# Mutating an antibody against a Thermaceae DUF4911 protein

The target is a DUF4911 domain-containing protein from Thermaceae.

Target sequence: MRVLFVEGKDGEALRRLARSFPHPYRLFYRPEQGLYLLEVWAYTPEVEAAAAGLEGVRAWSFELLEEGQRVS

Starting antibody Fv, with heavy (HC) and light (LC) chains each numbered sequentially: VH: EVQLVQSGAEVKKPGESLKISCKGSGYTFTNYPISWVRQMPGKGLEWMGFIYSYLGLINYAPSFQGQVTISADKSISTAYLQWSSLKASDTAMYYCARESPLNYSSGYDSWGQGTLVTVSS VL: DIQMTQSPSSLSASVGDRVTITCRASQSIDDELAWYQQKPGKAPKLLIYAASSLHSGVPSRFSGSGSGTDFTLTISSLQPEDFATYYCQQEVYGSSTFGQGTKVEIK

Modelled complex:
């Protein structure tokens, strides 16, 4: 499953974005960077476009490993 | 079936070091944060911190920052909680718990059985 | 930090009673609150997440309500197996705080 990550300075903006969709999410604070990290459990054009509409954010995707996937 | 299996009970003296473990199985370990929760005898639950091992993200509750070390070994799906110098006040039950994949505000859907740590002279 | 205050700290009730436990957050957490049951010598069990959503396998006599700062866990008809301590939990930005707990004793 592919997950969207969005990182930015405004935690409430990220939280509102996440809650505007029916998808599961996690939201973290990264104290060393002073940034918030949103993890959305969906990677769709709709979610990607909404994240791109935010100012001052960095976004990337990541494939969640399923049980039995090899590391090496 | 998701399982979190913790290391066995420990009896220690003040000033000794200790590292306890929490091994996850039945799921992809790196995809879920693992939290540590302290429960002192007769007291409530206290969140200590978490590790999200895929990202290398570690956060501590303010009262535990600098008091313990949270770490993980991804190759064996194991999280750790470690003290460099135990105090008698560290006597407690310690739980690990997995962040649920449910919708927002998901809580902890899987808990380890607990590790009793007794620190006395 | 967000403080969670549970009320009451303990209560006694009879089998069949309606039991209500409250939890108050020091600032708004919308519906980002969970409830747990813990029996002596056991790990906590998740009952309710997102303030009102029943976790899988939890009996329907348990329900949660509230949003913002005031939350309620209700047991509609107390059963002998419901003797336990109950905790609320908030999670905001990955950090967590538990309430101090409510011990429910069967009269």
């Amino acid at each position: 499953m592919r997950v969207l990550f969005v990182e930015g300075k405004d935690g409430e903006a990220l939280r509102r974005l996440a809650r505007s969709f029916p998808h599961p999410y996690r939201l973290f604070y990264r104290p060393e960077q002073g940034l918030y990290l949103l993890e959305v459990w969906a990677y769709t054009p709709e979610v990607e476009a909404a994240a791109a509409g935010l100012e001052g954010v960095r976004a990337w995707s990541f494939e969640l490993l399923e049980e039995g996937q090899r590391v090496s | 079936e998701v399982q979190l299996v913790q290391s066995g009970a420990e009896v220690k003296k003040p000033g000794e070091s200790l590292k306890i473990s929490c091994k996850g199985s039945g799921y992809t370990f790196t995809n879920y944060p693992i939290s540590w929760v302290r429960q002192m005898p007769g007291k409530g639950l206290e969140w200590m911190g978490f590790i999200y091992s895929y990202l290398g993200l570690i956060n501590y509750a303010p009262s535990f920052q600098g008091q313990v070390t949270i770490s993980a070994d991804k190759s064996i799906s194991t999280a750790y909680l470690q003290w460099s110098s135990l105090k008698a006040s560290d006597t407690a039950m310690y739980y690990c718990a997995r962040e649920s994949p449910l919708n927002y505000s998901s809580g902890y859907d899987s808990w380890g059985q607990g590790t009793l740590v007794t620190v006395s002279s | 930090d967000i403080q969670m205050t549970q009320s009451p700290s303990s209560l006694s009730a009879s089998v069949g009673d309606r039991v209500t436990i409250t939890c108050r957050a020091s600032q708004s957490i919308d519906d980002e609150l969970a409830w747990y049951q813990q029996k002596p010598g056991k790990a906590p069990k998740l009952l309710i997440y997102a303030a009102s959503s029943l976790h899988s396998g939890v009996p329907s006599r348990f329900s949660g309500s509230g949003s913002g700062t005031d939350f309620t866990l209700t047991i509609s008809s107390l059963q002998p197996e419901d003797f336990a301590t109950y905790y609320c939990q908030q999670e905001v930005y990955g950090s967590s705080t538990f309430g101090q707990g409510t011990k429910v004793e069967i009269k």

All structures and binding outcomes here are computed predictions, with no experiment behind them.

## HC asparagine 31 to arginine, tyrosine 54 to arginine and asparagine 103 to aspartate

HC Asn31 hydrogen-bonds to the target's Arg26 and Leu65 and touches Leu64. (Residues without HC or LC are the target's.) HC Tyr54 rests on Phe62, and HC Asn103 grazes Pro24.

Computed binding stays about level, so the starting design stands. HC Arg54 forms a salt bridge with Glu39, but hydrogen bonds to Leu65 and Glu67 disappear, perhaps cancelling the gain.

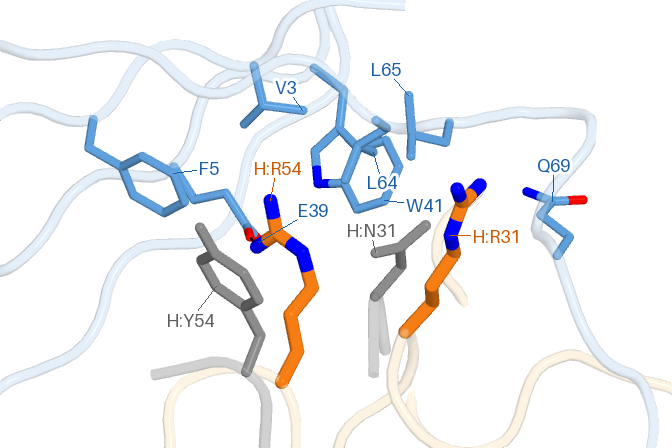
HC asparagine 31 and tyrosine 54 to arginine near Glu39, Trp41 and Leu64, with old side chains gray, new ones orange and target residues blue. Throughout, dashed lines are the polar contacts of just the one model drawn; only those that persist from model to model count as bonds in the text.

## HC asparagine 31 to glutamine, proline 33 to glutamate and glutamate 99 to tryptophan

All three original residues contact Arg26, and HC Pro33 also lies against Phe28.

This mutant is expected to be a weaker binder and is dropped. HC Glu33 pairs with Arg26, and HC Trp99 reaches Trp41. However, HC Gln31 lacks the backbone hydrogen bond to Arg26, and LC Tyr93 loses its own to Tyr29. Those losses may outweigh the new contacts.

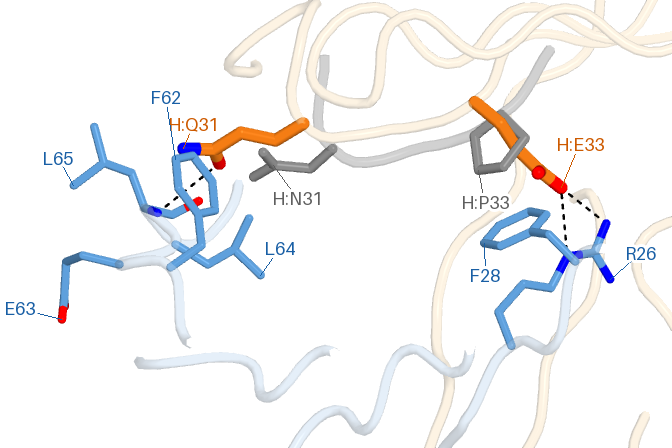
HC asparagine 31 to glutamine and proline 33 to glutamate, with Arg26, Phe28 and Leu64.

## HC asparagine 31 to tyrosine, tyrosine 54 to arginine and serine 106 to threonine

HC Asn31 sits by Arg26, Leu64 and Leu65, and HC Tyr54 by Phe62. HC Ser106 has no lasting hold on the target.

Predicted binding hardly moves, and the start remains the best design so far. HC Tyr31 keeps Arg26 and Leu64, though hydrogen bonds to Leu65 and Glu67 go. This time HC Arg54 lies against Phe5 and Phe62, so its earlier salt bridge looks undependable.

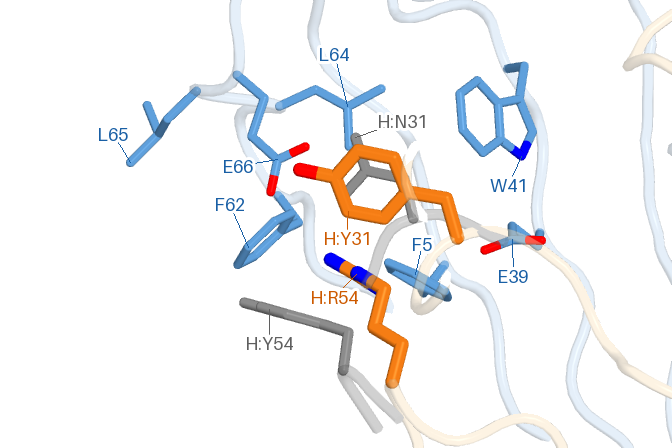
HC asparagine 31 to tyrosine and tyrosine 54 to arginine, with Phe5, Phe62 and Leu64.

## HC leucine 102 to proline

In the third heavy-chain loop, HC Leu102 only brushes Pro24.

Computed binding goes up, and the mutation is carried forward. The proline nestles against Pro24, Arg26 and Trp41, while HC Asn103 also reaches Trp41. Proline restricts the backbone, which may hold the loop in a shape that fits this patch. The gain comes even though LC Glu32 lets go of Arg19 and Tyr25.

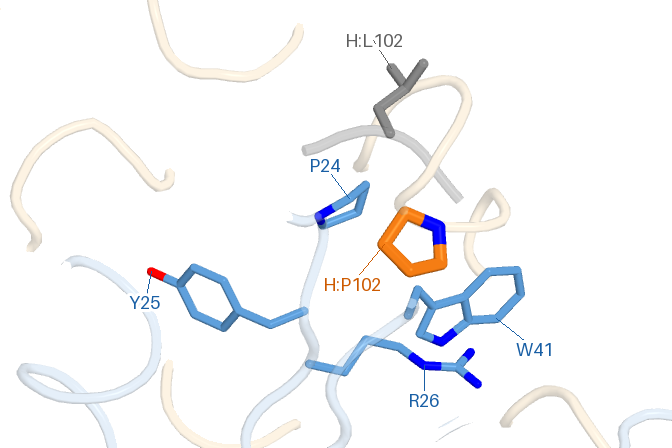
HC leucine 102 to proline beside Pro24, Tyr25, Arg26 and Trp41.

## HC tyrosine 54 to leucine

In the best design so far, HC Tyr54 leans on Phe5 and Phe62, both on target strands.

The mutant is expected to be a stronger binder, so the leucine stays. It touches the same phenylalanines, and the contacts alone don't explain the gain. A compact, wholly nonpolar side chain may suit these rings better than tyrosine or arginine.

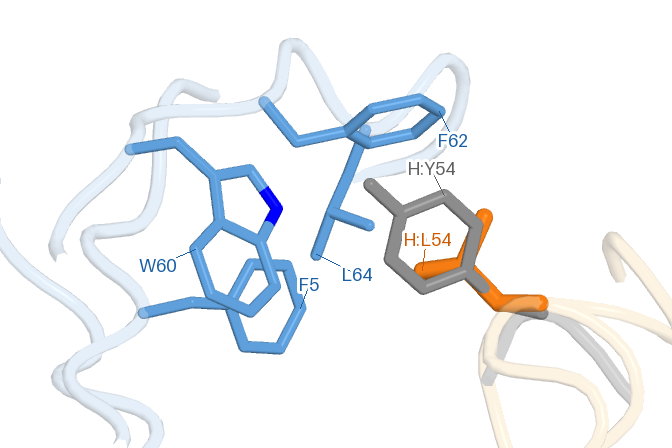
HC tyrosine 54 to leucine beside Phe5 and Phe62.

## HC tyrosine 27 to serine, leucine 57 to isoleucine and tyrosine 104 to glycine

HC Tyr27 skims Glu66, HC Leu57 lies on Phe28 and Arg30, and HC Tyr104 now has no settled partner on the target.

Computed binding goes down, and the mutant is set aside. HC Ile57 keeps the leucine's partners, and no obvious contact loss accounts for the drop. Removing two aromatic rings and introducing a flexible glycine could loosen the antibody's own loops.

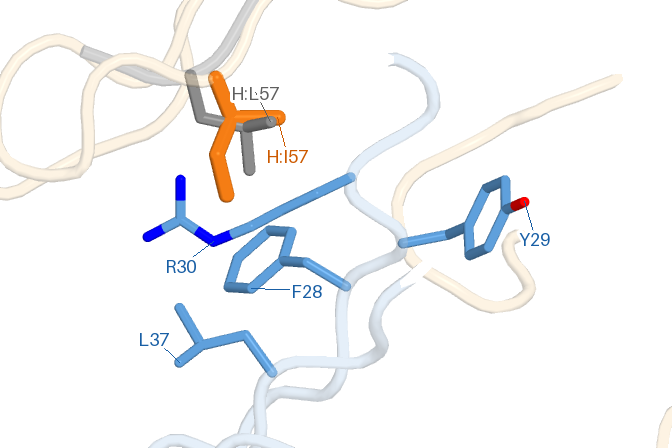
HC leucine 57 to isoleucine near Phe28, Arg30 and Leu37.

## HC leucine 55 to aspartate, LC serine 56 to valine and LC tyrosine 93 to asparagine

HC Leu55 touches Phe5 and Leu37, while LC Ser56 makes no regular contact. LC Tyr93 fits against Gly11, Leu27 and Tyr36 and hydrogen-bonds to Gly11, Glu12 and Tyr29.

Predicted binding falls sharply, and none of the three is kept. HC Asp55 trades its nonpolar contacts for a salt bridge with Arg30. LC Asn93 retains Tyr29 and Tyr36 and bonds to Arg15, but loses Gly11, Glu12 and Leu27. Lost packing at either site, or both, is the likely cost.

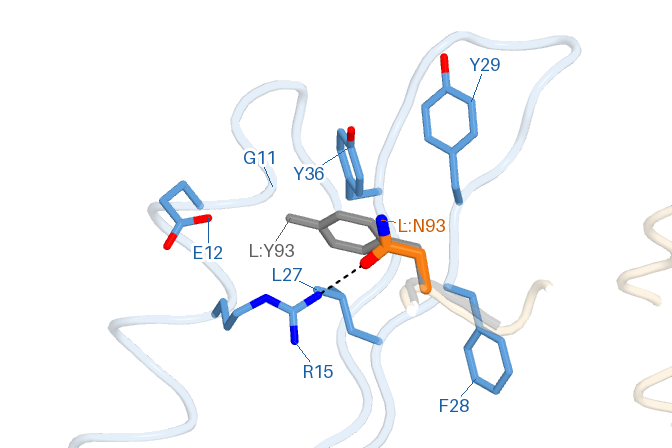
LC tyrosine 93 to asparagine among Gly11, Glu12, Arg15, Leu27, Tyr29 and Tyr36.

## HC leucine 57 to tyrosine

HC Leu57, in the second heavy-chain loop, spans Phe28 and Arg30.

A weaker binder is expected, so this one is not adopted. The tyrosine hydrogen-bonds to Arg30 and reaches Leu37 but leaves Phe28, and nearby HC Asn59 slips off Pro31. The ring may be too bulky to fit without shifting its neighbours.

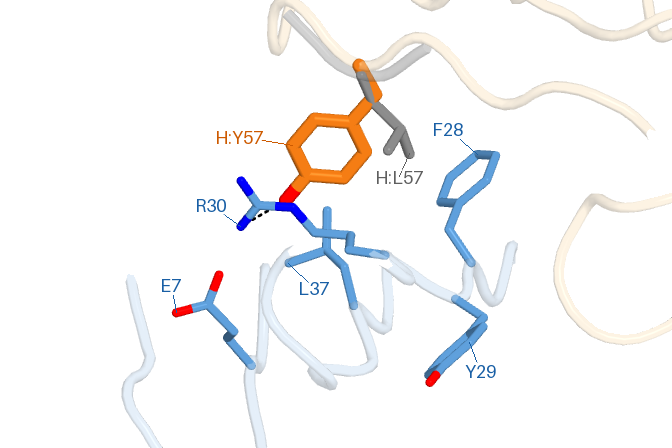
HC leucine 57 to tyrosine with Phe28, Arg30 and Leu37.

## HC asparagine 31 to tyrosine

HC Asn31 touches Leu64 and bonds to Arg26 through its backbone.

There is no real change in computed binding, and the asparagine stays. Tyrosine adds contact with Phe62 and a hydrogen bond to Leu65, while HC Pro102 loses Pro24. The Arg26 bond survives, probably because it doesn't use the side chain.

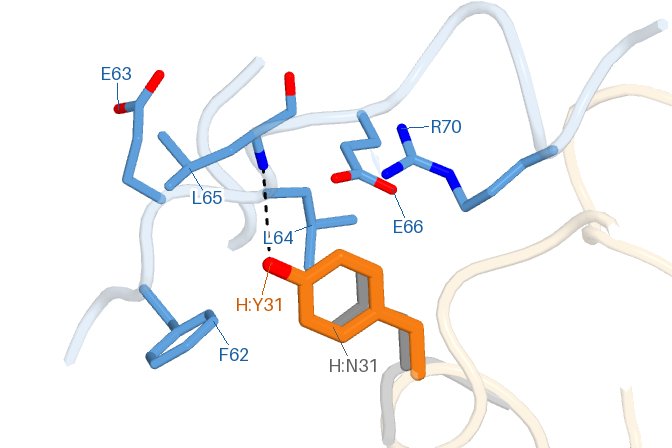
HC asparagine 31 to tyrosine near Phe62, Leu64 and Leu65.

## HC tyrosine 32 to aspartate, HC leucine 57 to aspartate and LC aspartate 30 to glutamate

HC Tyr32 rests against Trp41, HC Leu57 against Phe28 and Arg30, and LC Asp30 pairs with Arg19 on a target helix.

Computed binding goes up, and all three mutations join the best design so far. HC Asp32 forms a salt bridge with Arg26, and HC Asp57 with Arg30. LC Glu30 keeps Arg19, though it sits close to the like-charged Glu12. Matching acids to arginines plausibly helps, but no single mutation can be credited.

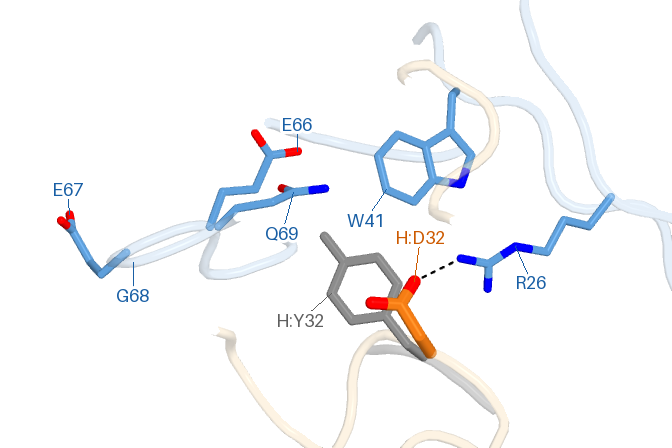
HC tyrosine 32 to aspartate near Arg26 and Trp41.

## HC asparagine 59 to tyrosine, HC glutamate 99 to aspartate and LC aspartate 31 to glutamate

HC Asn59 hydrogen-bonds to the Tyr29 backbone and touches Pro31. HC Glu99 is at the fringe of Arg26 and Phe28, and LC Asp31 pairs with Arg19.

The result is expected to be a weaker binder and goes no further. LC Glu31 preserves the salt bridge, and HC Asp99 remains marginal. HC Tyr59 touches Tyr29 and Pro31 without the hydrogen bond, and HC Tyr52 no longer presses against Glu39. Either loss could contribute.

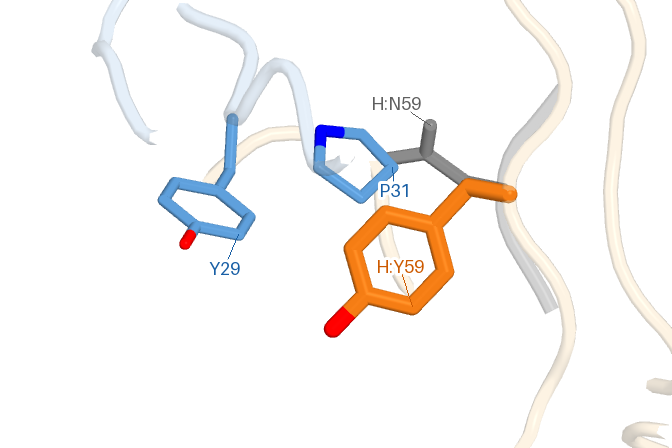
HC asparagine 59 to tyrosine beside Tyr29 and Pro31.

## HC aspartate 32 to alanine, HC tyrosine 104 to arginine and LC serine 56 to leucine

HC Asp32 pairs with Arg26, while neither HC Tyr104 nor LC Ser56 consistently meets the target.

Predicted binding holds roughly steady, and the best design so far is unchanged. Alanine gives up the salt bridge, and HC Thr28 loses its bonds to Leu65 and Glu67, while HC Asp57 picks up Phe28. The Arg26 bridge therefore seems dispensable, unless the other changes mask its loss.

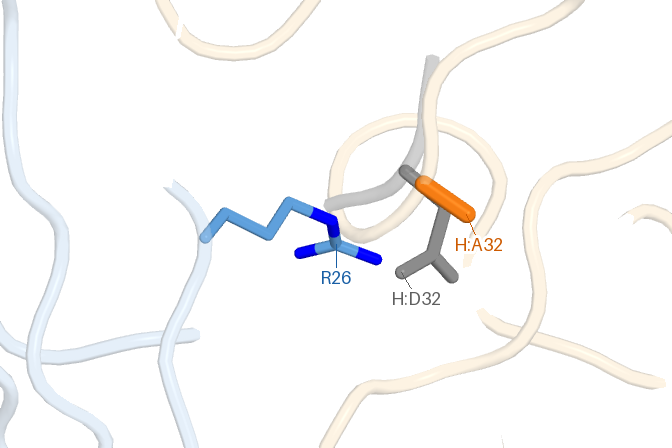
HC aspartate 32 to alanine next to Arg26.

## LC serine 56 to tyrosine

LC Ser56, in the second light-chain loop, has no stable target contact.

Computed binding is much the same, so the serine is retained. Even tyrosine finds no lasting partner, suggesting that this position lies outside the interface and had little part in the sharp fall seen when it was valine.

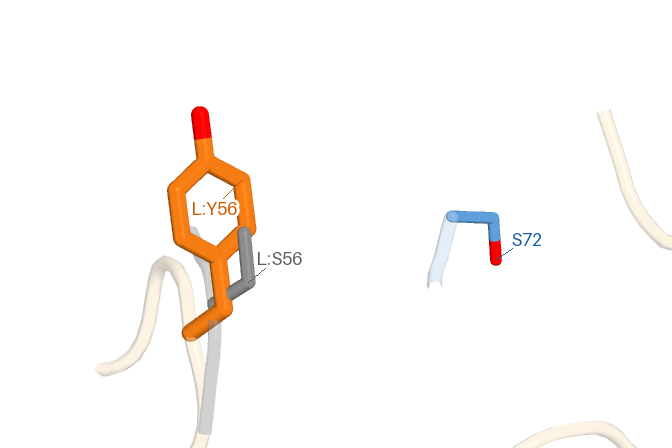
LC serine 56 to tyrosine, with the target's Ser72.

## HC asparagine 31 to glutamate

HC Asn31 contacts Leu64 and hydrogen-bonds to Arg26 and the Leu65 backbone.

The mutant is expected to bind about as well and is not carried forward. Glutamate keeps those contacts and extends to Glu66, bonding to its backbone. The like charges end up close together, and HC Thr28 loses Glu67, which may offset the gain.

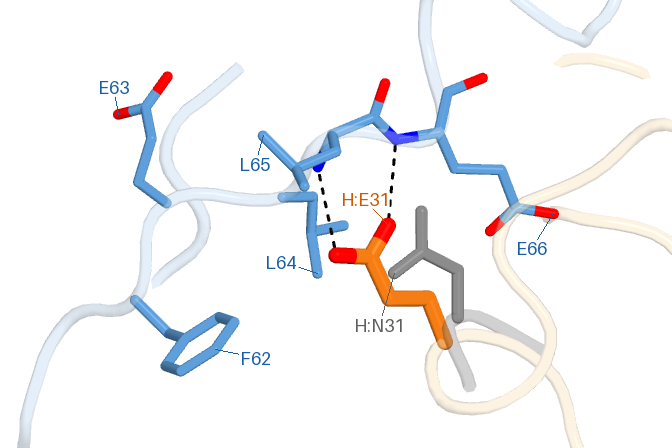
HC asparagine 31 to glutamate alongside Leu64, Leu65 and Glu66.

## HC leucine 55 to tyrosine

HC Leu55 now touches only Phe5.

Computed binding goes down, and the leucine remains. Tyrosine keeps Phe5, reaches Leu37 and hydrogen-bonds to Trp60, while HC Thr28 loses its bond to Glu67. The added contacts don't explain a decline, though fitting the larger ring may strain the loop.

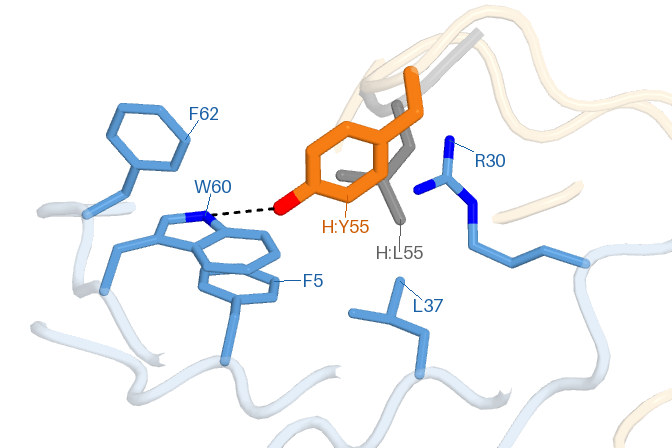
HC leucine 55 to tyrosine near Phe5, Leu37 and Trp60.

## The final design and what the target wants

The overall best carries HC tyrosine 32 to aspartate, tyrosine 54 to leucine, leucine 57 to aspartate and leucine 102 to proline, plus LC aspartate 30 to glutamate. It is expected to be a much stronger binder than the start, with a confidently predicted interface.

Final sequence: VH: EVQLVQSGAEVKKPGESLKISCKGSGYTFTNDPISWVRQMPGKGLEWMGFIYSLLGDINYAPSFQGQVTISADKSISTAYLQWSSLKASDTAMYYCARESPPNYSSGYDSWGQGTLVTVSS VL: DIQMTQSPSSLSASVGDRVTITCRASQSIEDELAWYQQKPGKAPKLLIYAASSLHSGVPSRFSGSGSGTDFTLTISSLQPEDFATYYCQQEVYGSSTFGQGTKVEIK

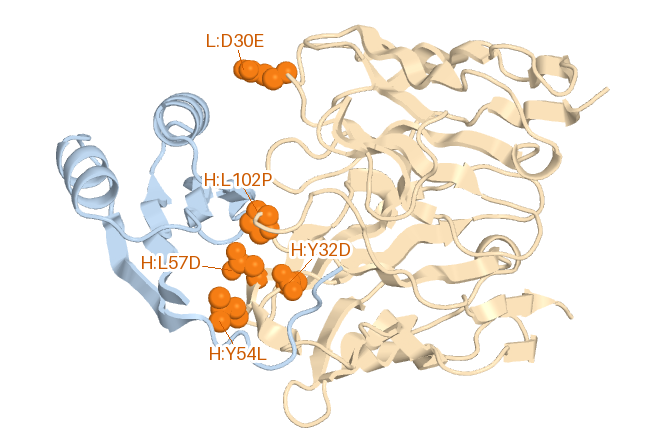
The final complex, with the target pale blue, the binder pale orange and side chains that differ from the start as orange spheres.

The predictions favor compact nonpolar side chains on the target's aromatic patches. The clearest cases, each tested alone, are proline at HC 102 against Pro24 and Trp41, and leucine at HC 54 against Phe5 and Phe62. Leucine also suits HC 55.

Along the strand from Leu27 to Tyr29, they favor keeping the backbone hydrogen bonds made by LC Tyr93, LC Gly94 and HC Asn59, with a large aromatic at LC 93, although the evidence comes from combined mutants. HC Pro33, Phe50 and Tyr52 cover Phe28. Acids fit opposite the arginines: HC 57 at Arg30, LC 30 to 32 at Arg15 and Arg19, and, less critically, HC 32 at Arg26.

The changes to avoid are tyrosine at HC 55 or 57 and, more tentatively, polar replacements for both HC Leu55 and LC Tyr93. Varying HC 31 or LC 56 brings no predicted gain, and extra contacts alone do not reliably raise computed binding.